# Worked Problems in Binder Design: A Three-Helix Minibinder on an EF-Hand Protein

The target is an EF-hand domain-containing protein from Nephilidae, a family of orb-weaving spiders.

Target sequence: MAISKDRPKDLEDTFDIMCETNQSVDGKLSVANVKKWFRHAEVVGLATGINDKDVENAFTKVSKDKKSVDFEEFKKMVENLARSRKSDPNDLFAQLSLTVPPAVQEAIDSMKENVETL

Starting binder, 70 residues: NSKKRIVKLFSKLGFPAEDYDSLAKKFMDFLKKSLKVIEKAKKKGKSSKEYEKMKKNFPIAMIVFKRFFL

Computed backbone of the complex, before any changes:
């Protein structure tokens, strides 16, 4: 048996980590969770020209309940953002998959501090 | 390939490594050290803010290990 990390599901795997670390019980992320992820991944910033309002608008366009997104809605909002920027969605998928949630970064940083005091 | 991407990702998390296998060992060693911190704090029999942070954060690090290395 081989586990491959170059499957096209890298984004879905990352989304699932985000749900677990934000204590989601329904497999969905809030707009606040998505904005934190996009900022940490540097998808939001001066280099990309994507701001928080762009993220909020894309979220609202795909979210059926206007409060959360499942993975298929999330993927669609990422596709819409890439399309509005005239760029390849696969670049944005890769960029989002090359990071972990801010909550994961914070947890690991906190643990490293405690491990170093041993 | 995704192994190279994982090595790059974990370098940004503060775990630089030459390759995927050495990264997995480095992160596992980090988890082992983290367990020692948790057990040491537990043996004192007193809940501390540091102990509670470690106890809260360790499952998150385990999820990360399972997703990327198992």
């Amino acid at each position: 048996m081989a586990i491959s990390k170059d499957r096209p599901k890298d984004l879905e795997d990352t989304f699932d980590i985000m749900c677990e670390t934000n204590q989601s019980v329904d497999g969905k992320l809030s707009v606040a969770n998505v904005k934190k992820w996009f900022r940490h991944a540097e998808v939001v910033g001066l280099a990309t020209g994507i701001n928080d309002k762009d993220v909020e608008n894309a979220f609202t366009k795909v979210s059926k309940d206007k409060k959360s997104v499942d993975f298929e809605e999330f993927k669609k909002m990422v596709e819409n953002l890439a399309r509005s920027r005239k760029s390849d969605p696969n670049d944005l998928f890769a960029q989002l998959s090359l990071t972990v949630p801010p909550a994961v970064q914070e947890a690991i940083d906190s643990m490293k501090e405690n491990v170093e005091t041993l | 390939n995704s192994k190279k991407r994982i090595v790059k990702l974990f370098s940004k998390l503060g775990f630089p490594a030459e390759d995927y296998d050495s990264l997995a060992k480095k992160f596992m060693d980090f988890l082992k050290k983290s367990l020692k911190v948790i057990e040491k704090a537990k043996k004192k029999g007193k809940s501390s803010k540091e102990y509670e942070k470690m106890k809260k954060n360790f499952p998150i690090a385990m999820i990360v290990f399972k997703r990327f290395f198992l």

The site on the target combines an early helix (Asp10 to Thr21), a loop around Val100 and Pro101, and a later helix (Ala103 to Val115). Acidic residues, chiefly Asp10, Asp13, Asp16 and Glu20, line one side; Val100, Val104, Ala107, Ile108 and Met111 form a greasy strip. The binder lays three helices over it. Leu9 and Leu13 come from helix 1, Phe27 and Phe30 from helix 2, and Ile60, Val64 and Arg67 from helix 3.

Structures and outcomes alike are computed: each binding change is read from how confidently a structure prediction model places that variant against the target, and nothing here is measured. "The reference" means the best design so far, beginning with the starting binder.

## 1. Leu9 and Glu50

Problem. Would L9F with E50A likely compromise the binder's hold on the target?

Solution. Unlikely; the predicted hold stays about the same, and the reference stands. Leu9, on helix 1, touches the target's Leu98 and Val100. Phe9 touches Thr99 and Val100 instead, so one greasy contact is traded for another. Residue 50, on helix 3, only grazes Asn114 either way.

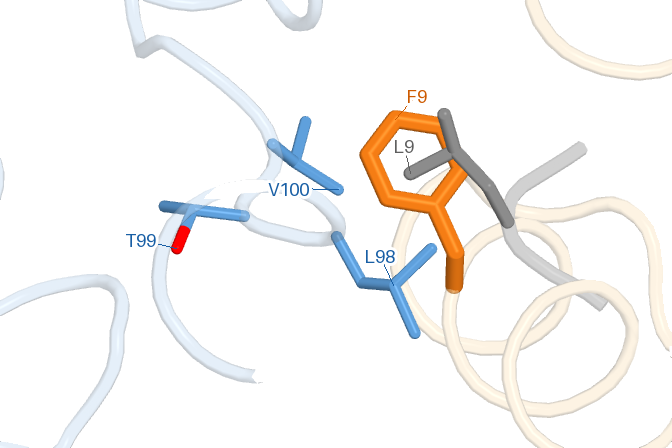
L9F in close-up, with the old side chain gray, the new one orange, and the target's Leu98, Thr99 and Val100 blue. Here and below, any dashes link polar atoms that lie close in one sampled model; some don't hold up in repeat predictions, and the text doesn't count them.

## 2. Leu13

Problem. Should L13N be prioritized when choosing which binders to make?

Solution. No, deprioritize it; predicted binding falls, and the reference stands. Leu13 sits near the end of helix 1, against the target's Val100 and Gln105. With Asn13 the model gives no placement firm enough to read contacts from. A likely reason is polarity: asparagine is a poor substitute for leucine beside a valine.

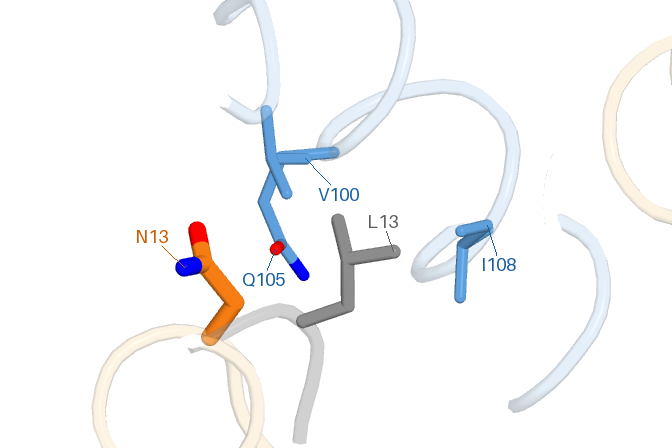
L13N in close-up, with the target's Val100, Gln105 and Ile108.

## 3. Leu9 and Pro59

Problem. How does the mutant carrying L9F and P59D stack up against the reference?

Solution. Far ahead of it, by prediction, so it becomes the new reference. Phe9 now meets the target's Val100 and Pro101, where a large aromatic ring plausibly suits a greasy loop. Residue 59, on helix 3, has no steady target contact before or after, so any help from Asp59 would be indirect. Nearby, Ile60 and Ile63 both gain Thr21. The two swaps arrive together, so neither can claim the gain, though L9F brought none when paired with E50A.

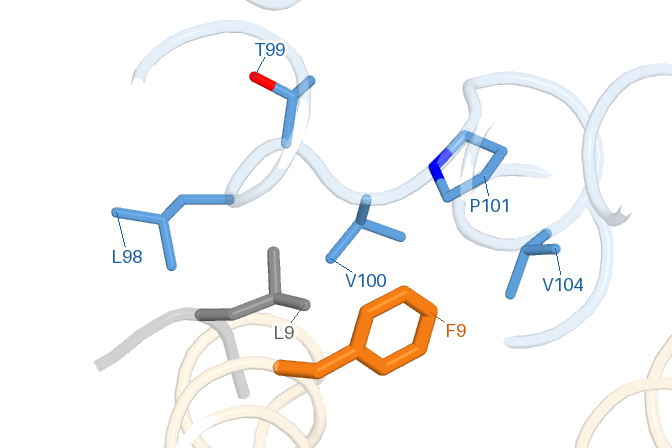
L9F in close-up, with the target's Leu98, Thr99, Val100, Pro101 and Val104.

## 4. Arg5 and Lys56

Problem. Assess whether R5K with K56R damages binding to the target.

Solution. It does; predicted binding suffers, and the reference stands. Arg5, on helix 1, packs against the target's Asp10, forms a salt bridge with Asp13 and hydrogen-bonds to Thr14. Lys5 keeps the positive charge but bridges only to Asp10. Residue 56, on helix 3, goes from grazing Gln23 to no steady contact. The loss at Arg5 is the more visible one, but this pair cannot prove it is the cause.

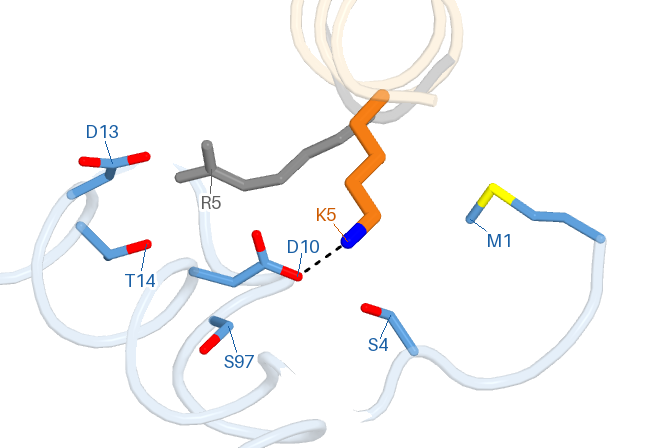
R5K in close-up, with the target's Met1, Ser4, Asp10, Asp13, Thr14 and Ser97.

## 5. Lys8

Problem. Please excuse the basic question, but what does K8N do to affinity for the target?

Solution. It raises it, according to the model, and the mutant becomes the new reference. Yet residue 8, on helix 1, merely grazes the target's Leu98 both before and after. Asparagine is smaller than lysine and uncharged, but the contacts do not show why that should help.

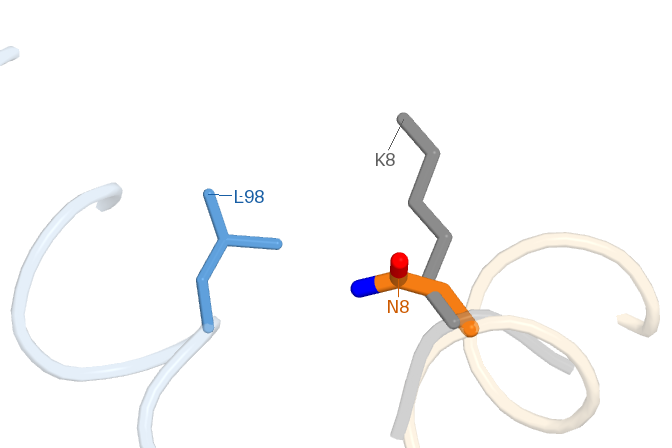
K8N in close-up, with the target's Leu98.

## 6. Asn1 and Phe15

Problem. Does the mutant with N1Q and F15V still hold onto the target as well as before?

Solution. No, it is predicted to hold on much less well, and the reference stands. Asn1, at the start of the chain, loses its hydrogen bond to the target's Asp13 on becoming Gln1. Phe15, in the loop after helix 1, packs against Lys112; Val15 only brushes Ile108 and Leu118. Valine is probably too small to fill the space of the aromatic ring, but the two swaps are not separated.

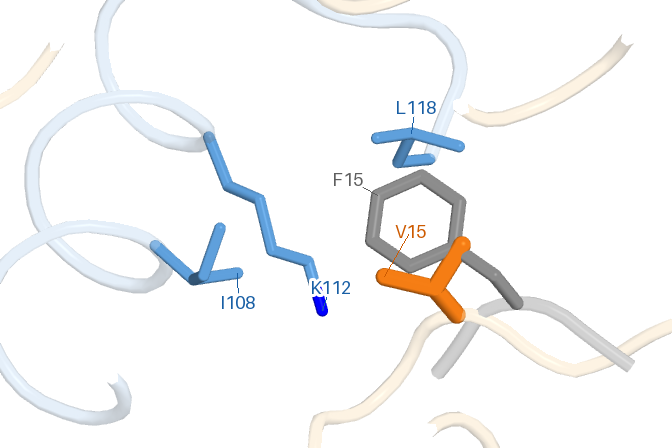
F15V in close-up, with the target's Ile108, Lys112 and Leu118.

## 7. Leu23

Problem. Is L23V likely to compromise the binder's hold on the target?

Solution. Yes, the predicted hold weakens, and the reference stands. Residue 23, on helix 2, has no steady target contact with either side chain. The changes appear elsewhere: Arg5 loses its hydrogen bond to the target's Thr14, Lys12 its contact with Val100, and Phe30 its contact with Val115. The smaller valine may disturb the binder's own packing, but the contacts cannot confirm it.

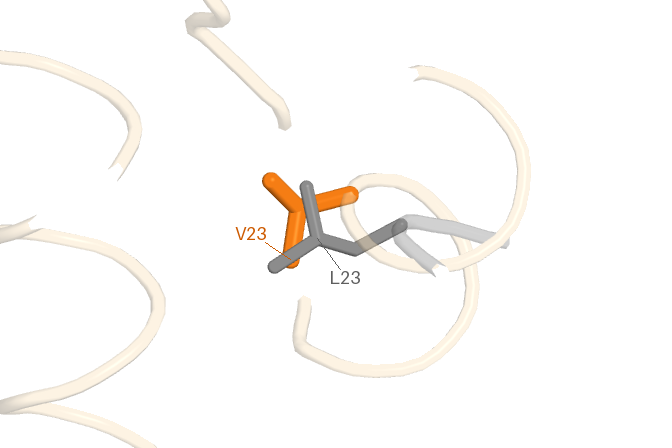
L23V in close-up, where no target residue is close enough to be drawn.

## 8. Phe58, Val64, Arg67 and Phe68

Problem. Does the combination of F58V, V64I, R67Q and F68G deserve priority among binders to make?

Solution. No, deprioritize it; predicted binding falls sharply, and the reference stands. All four sit on helix 3. Arg67 forms salt bridges with the target's Asp13, Asp16 and Glu20; Gln67, lacking charge, keeps only its packing on Ile17. Phe68 also packs on Ile17, and Gly68 has no side chain to do so. Residue 58 still grazes Met111, and residue 64 still packs on Val104. Lost charge pairing is a reasonable suspect, not an isolated one.

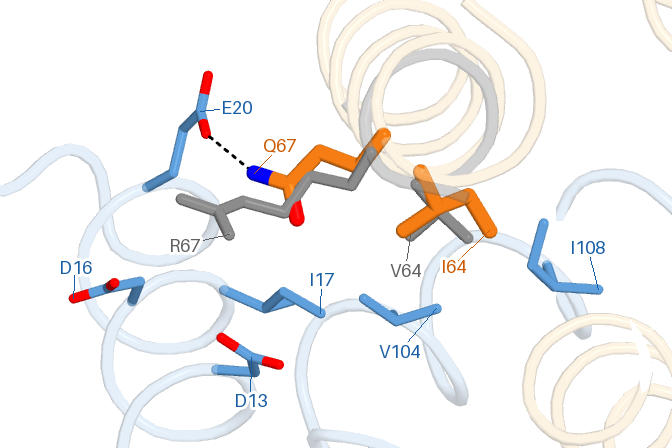
R67Q and V64I in close-up, with the target's Asp13, Asp16, Ile17, Glu20, Val104 and Ile108.

## 9. Asn8, Lys53, Ile63 and Val64

Problem. How does the mutant with N8Q, K53M, I63V and V64A compare with the reference on binding?

Solution. Far behind it, by prediction, and the reference stands. Val63 still reaches the target's Glu20 and Thr21, and Ala64 still reaches Val104, though both side chains are smaller. Gln8 and Met53 lose their faint touches on Leu98 and Ser110. Arg5 also loses Asp13 and Thr14. Trimmed greasy contacts may contribute, but four swaps at once leave the cause open.

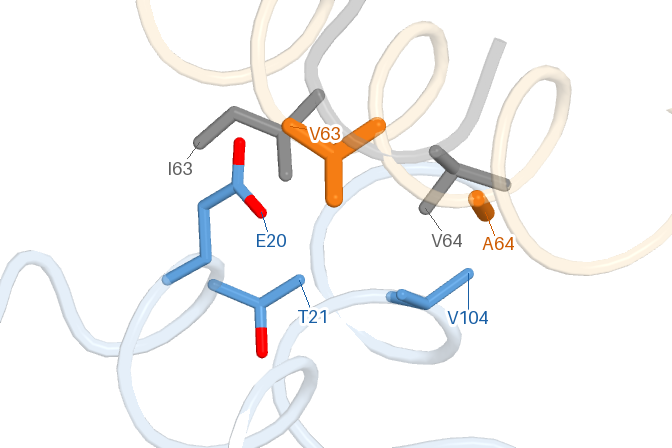
I63V and V64A in close-up, with the target's Glu20, Thr21 and Val104.

## 10. Asn57

Problem. Assess whether N57D harms binding to the target.

Solution. It doesn't; predicted binding is about level, and the reference stands. Asn57, on helix 3, packs on the target's Ala107 and Met111 and hydrogen-bonds to Ser110. Asp57 keeps the packing but drops that bond, while the binder's Lys53 gains one to Ser110. The exchange may explain the even result.

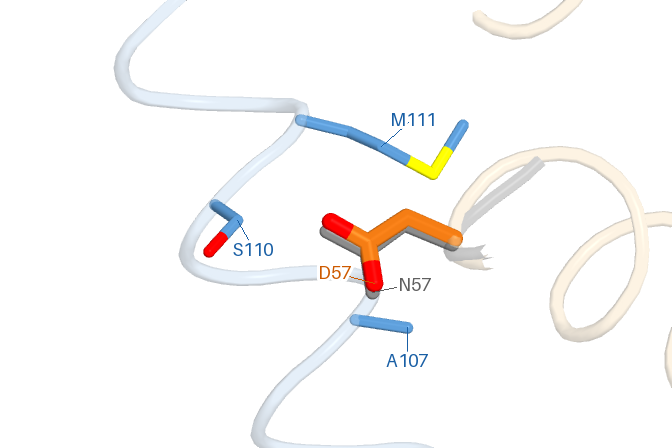
N57D in close-up, with the target's Ala107, Ser110 and Met111.

## 11. Arg5 alone

Problem. A simple question, perhaps, but what does R5K by itself do to affinity for the target?

Solution. It reduces it greatly, in the model's view, and the reference stands. Arg5 again gives up its salt bridge with the target's Asp13 and its hydrogen bond to Thr14, and Lys5 bridges to Asp10 instead. Here nothing else is swapped, so the loss belongs to this position. Positive charge alone seems not to be enough; arginine's larger, more versatile polar group probably matters.

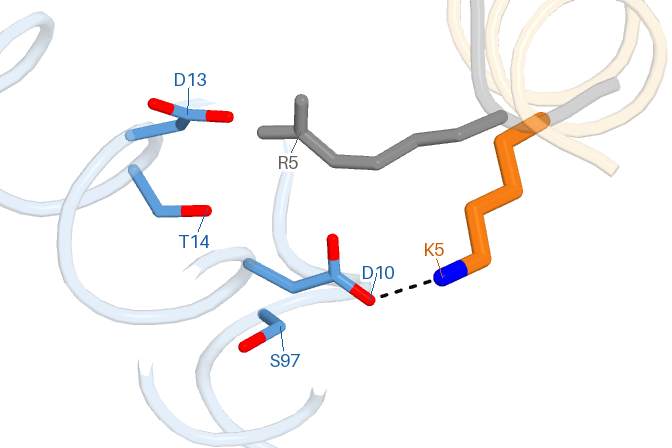
R5K in close-up, with the target's Asp10, Asp13, Thr14 and Ser97.

## 12. Asn1 and Ile60

Problem. With N1R and I60H in place, does the binder still hold the target as well as before?

Solution. No, the predicted hold is much weaker, and the reference stands. Ile60, on helix 3, packs on the target's Thr21, Val104 and Ala107; His60 keeps only Thr21. A polar ring probably suits that greasy patch poorly. Arg1 also loses the hydrogen bond to Asp13, and Arg5 shifts its salt bridge from Asp13 to Asp10, so the blame is shared.

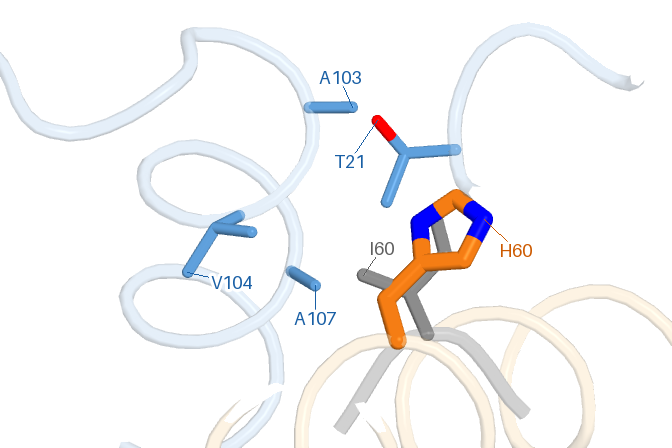
I60H in close-up, with the target's Thr21, Ala103, Val104 and Ala107.

## 13. Asn1 and Phe27

Problem. Would N1Y with F27M likely loosen the binder's grip on the target?

Solution. Yes, and by a wide margin in the prediction; the reference stands. Tyr1 actually gains contacts, packing on the target's Asp13 and Ile17 and hydrogen-bonding to Thr14. But Arg5 and Arg67 both lose their salt bridges with Asp13, and Met27, on helix 2, loses Phe27's contact with Ile108. The new tyrosine may crowd out the arginines, though the pair leaves this unsettled.

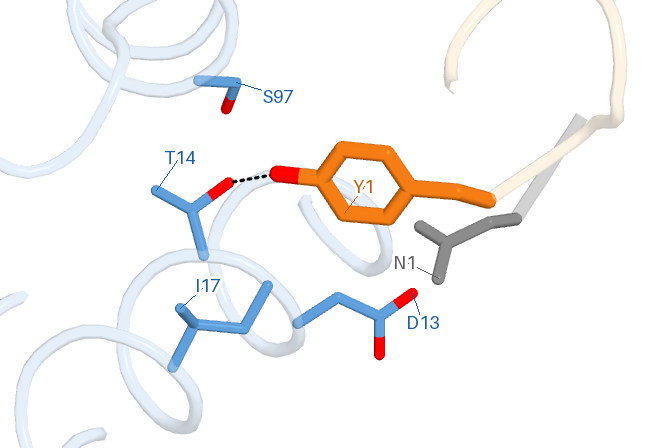
N1Y in close-up, with the target's Asp13, Thr14, Ile17 and Ser97.

## 14. Ile6, Lys36, Ser48 and Ala61

Problem. Should the set I6A, K36I, S48E and A61G be prioritized for making?

Solution. Yes, prioritize it; predicted binding rises, and the mutant becomes the new reference. Residues 6, 36 and 48 have no steady target contact before or after. Ala61, on helix 3, packs on the target's Met111, whereas Gly61 only grazes Ile108. Arg5 gains a hydrogen bond to the backbone of Ser97. The contacts do not clearly explain the gain, and no single swap earns the credit.

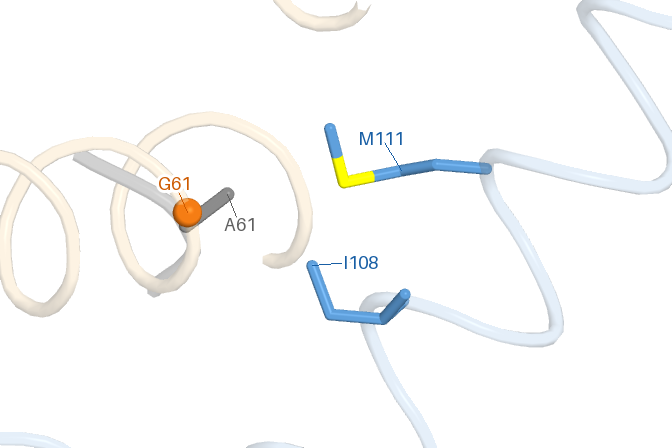
A61G in close-up, with the target's Ile108 and Met111.

## 15. Phe27, Phe30, Ile60 and Ile63

Problem. How does the mutant with F27M, F30Y, I60V and I63N measure up to the reference?

Solution. Far behind it, by prediction, and the reference stands. Met27, Tyr30 and Val60 keep all the target contacts of the residues they replace. Asn63 is the exception: Ile63 packs on Glu20, and the polar replacement only grazes it. That may matter, but the contacts hardly account for so large a drop.

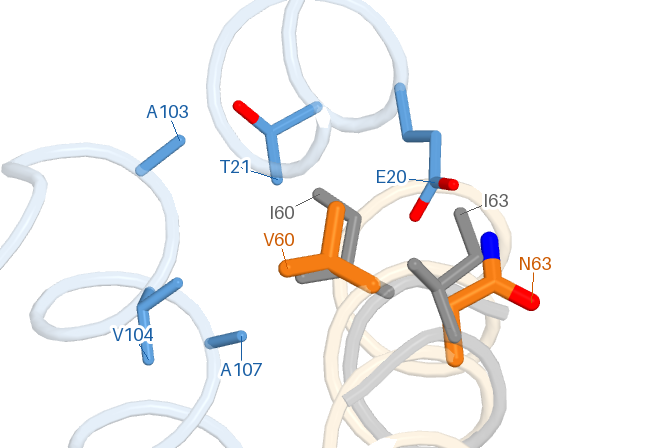
I60V and I63N in close-up, with the target's Glu20, Thr21, Ala103, Val104 and Ala107.

## 16. Leu13, Phe27, Lys33 and Gly61

Problem. Assess whether L13F, F27Q, K33E and G61L together damage binding.

Solution. They do; predicted binding suffers badly, and the reference stands. Phe13 keeps the target's Val100, Val104 and Ile108 but loses Gln105 and a backbone hydrogen bond to Lys112. Gln27 loses Ile108, plausibly because it is polar. Glu33 still packs on Val115, and Leu61 gains Ala107, Ile108 and Met111. More contact at one position does not rescue the set.

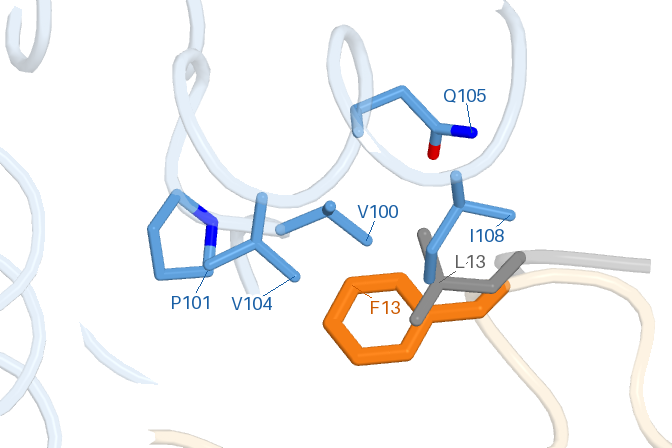
L13F in close-up, with the target's Val100, Pro101, Val104, Gln105 and Ile108.

## 17. Phe9

Problem. It may sound elementary, but what does F9H do to affinity for the target?

Solution. It lowers it, the model predicts, and the reference stands. Phe9 packs on the target's Val100, Pro101 and Val104. His9 keeps Val100, adds Leu98 and hydrogen-bonds to the backbone of Thr99, but loses Pro101 and Val104. The more polar ring is probably a weaker match for this greasy pocket.

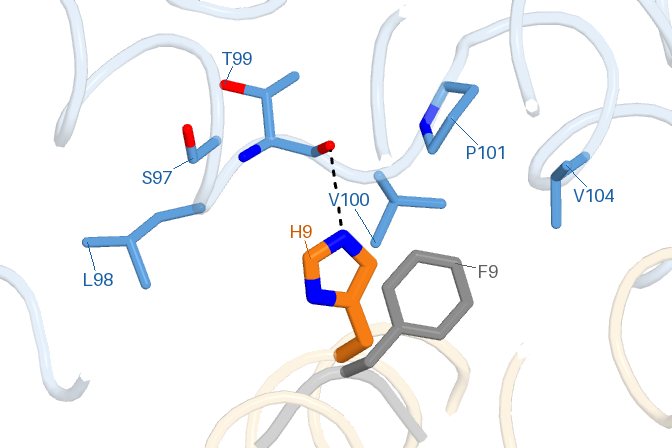
F9H in close-up, with the target's Ser97, Leu98, Thr99, Val100, Pro101 and Val104.

## The final design

The best design is the reference from problem 14, predicted to bind far better than the start. It carries I6A, K8N, L9F, K36I, S48E, P59D and A61G.

Final sequence: NSKKRAVNFFSKLGFPAEDYDSLAKKFMDFLKKSLIVIEKAKKKGKSEKEYEKMKKNFDIGMIVFKRFFL

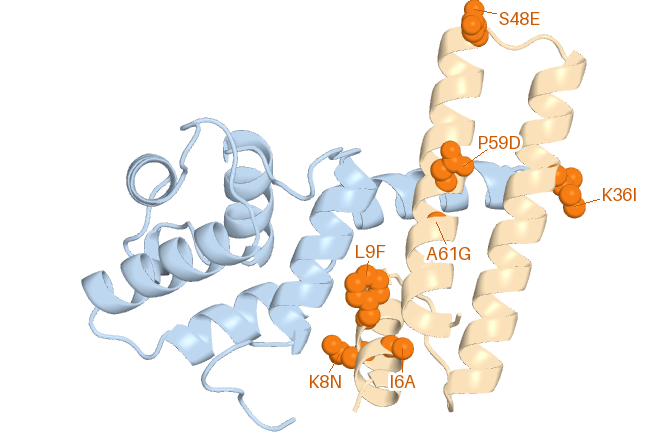
The whole final complex, with the target pale blue, the binder pale orange, and the side chains that differ from the start shown as orange spheres.

## What this target wants from a binder

The predictions favor arginine at position 5, facing Asp13 and Thr14; lysine there fails alone and in company. Arg67 appears to play a similar part against Asp13, Asp16 and Glu20, though its loss is tested only within a group.

Against the greasy strip, the predictions favor leucine at 13 and phenylalanine over histidine at 9. The advantage of Phe9 over Leu9 is less certain, since it shows only alongside P59D. Phe15, Phe27, Ile60 and Ile63 look worth keeping large and greasy, but every test of them is a combination.

Position 57 tolerates asparagine or aspartate. Positions away from the interface still count: K8N helps and L23V hurts without a clear contact to explain either.

What to avoid, on these predictions, is polar side chains facing the greasy strip, loss of positive charge facing the acidic helix, and the assumption that a new contact means a better binder.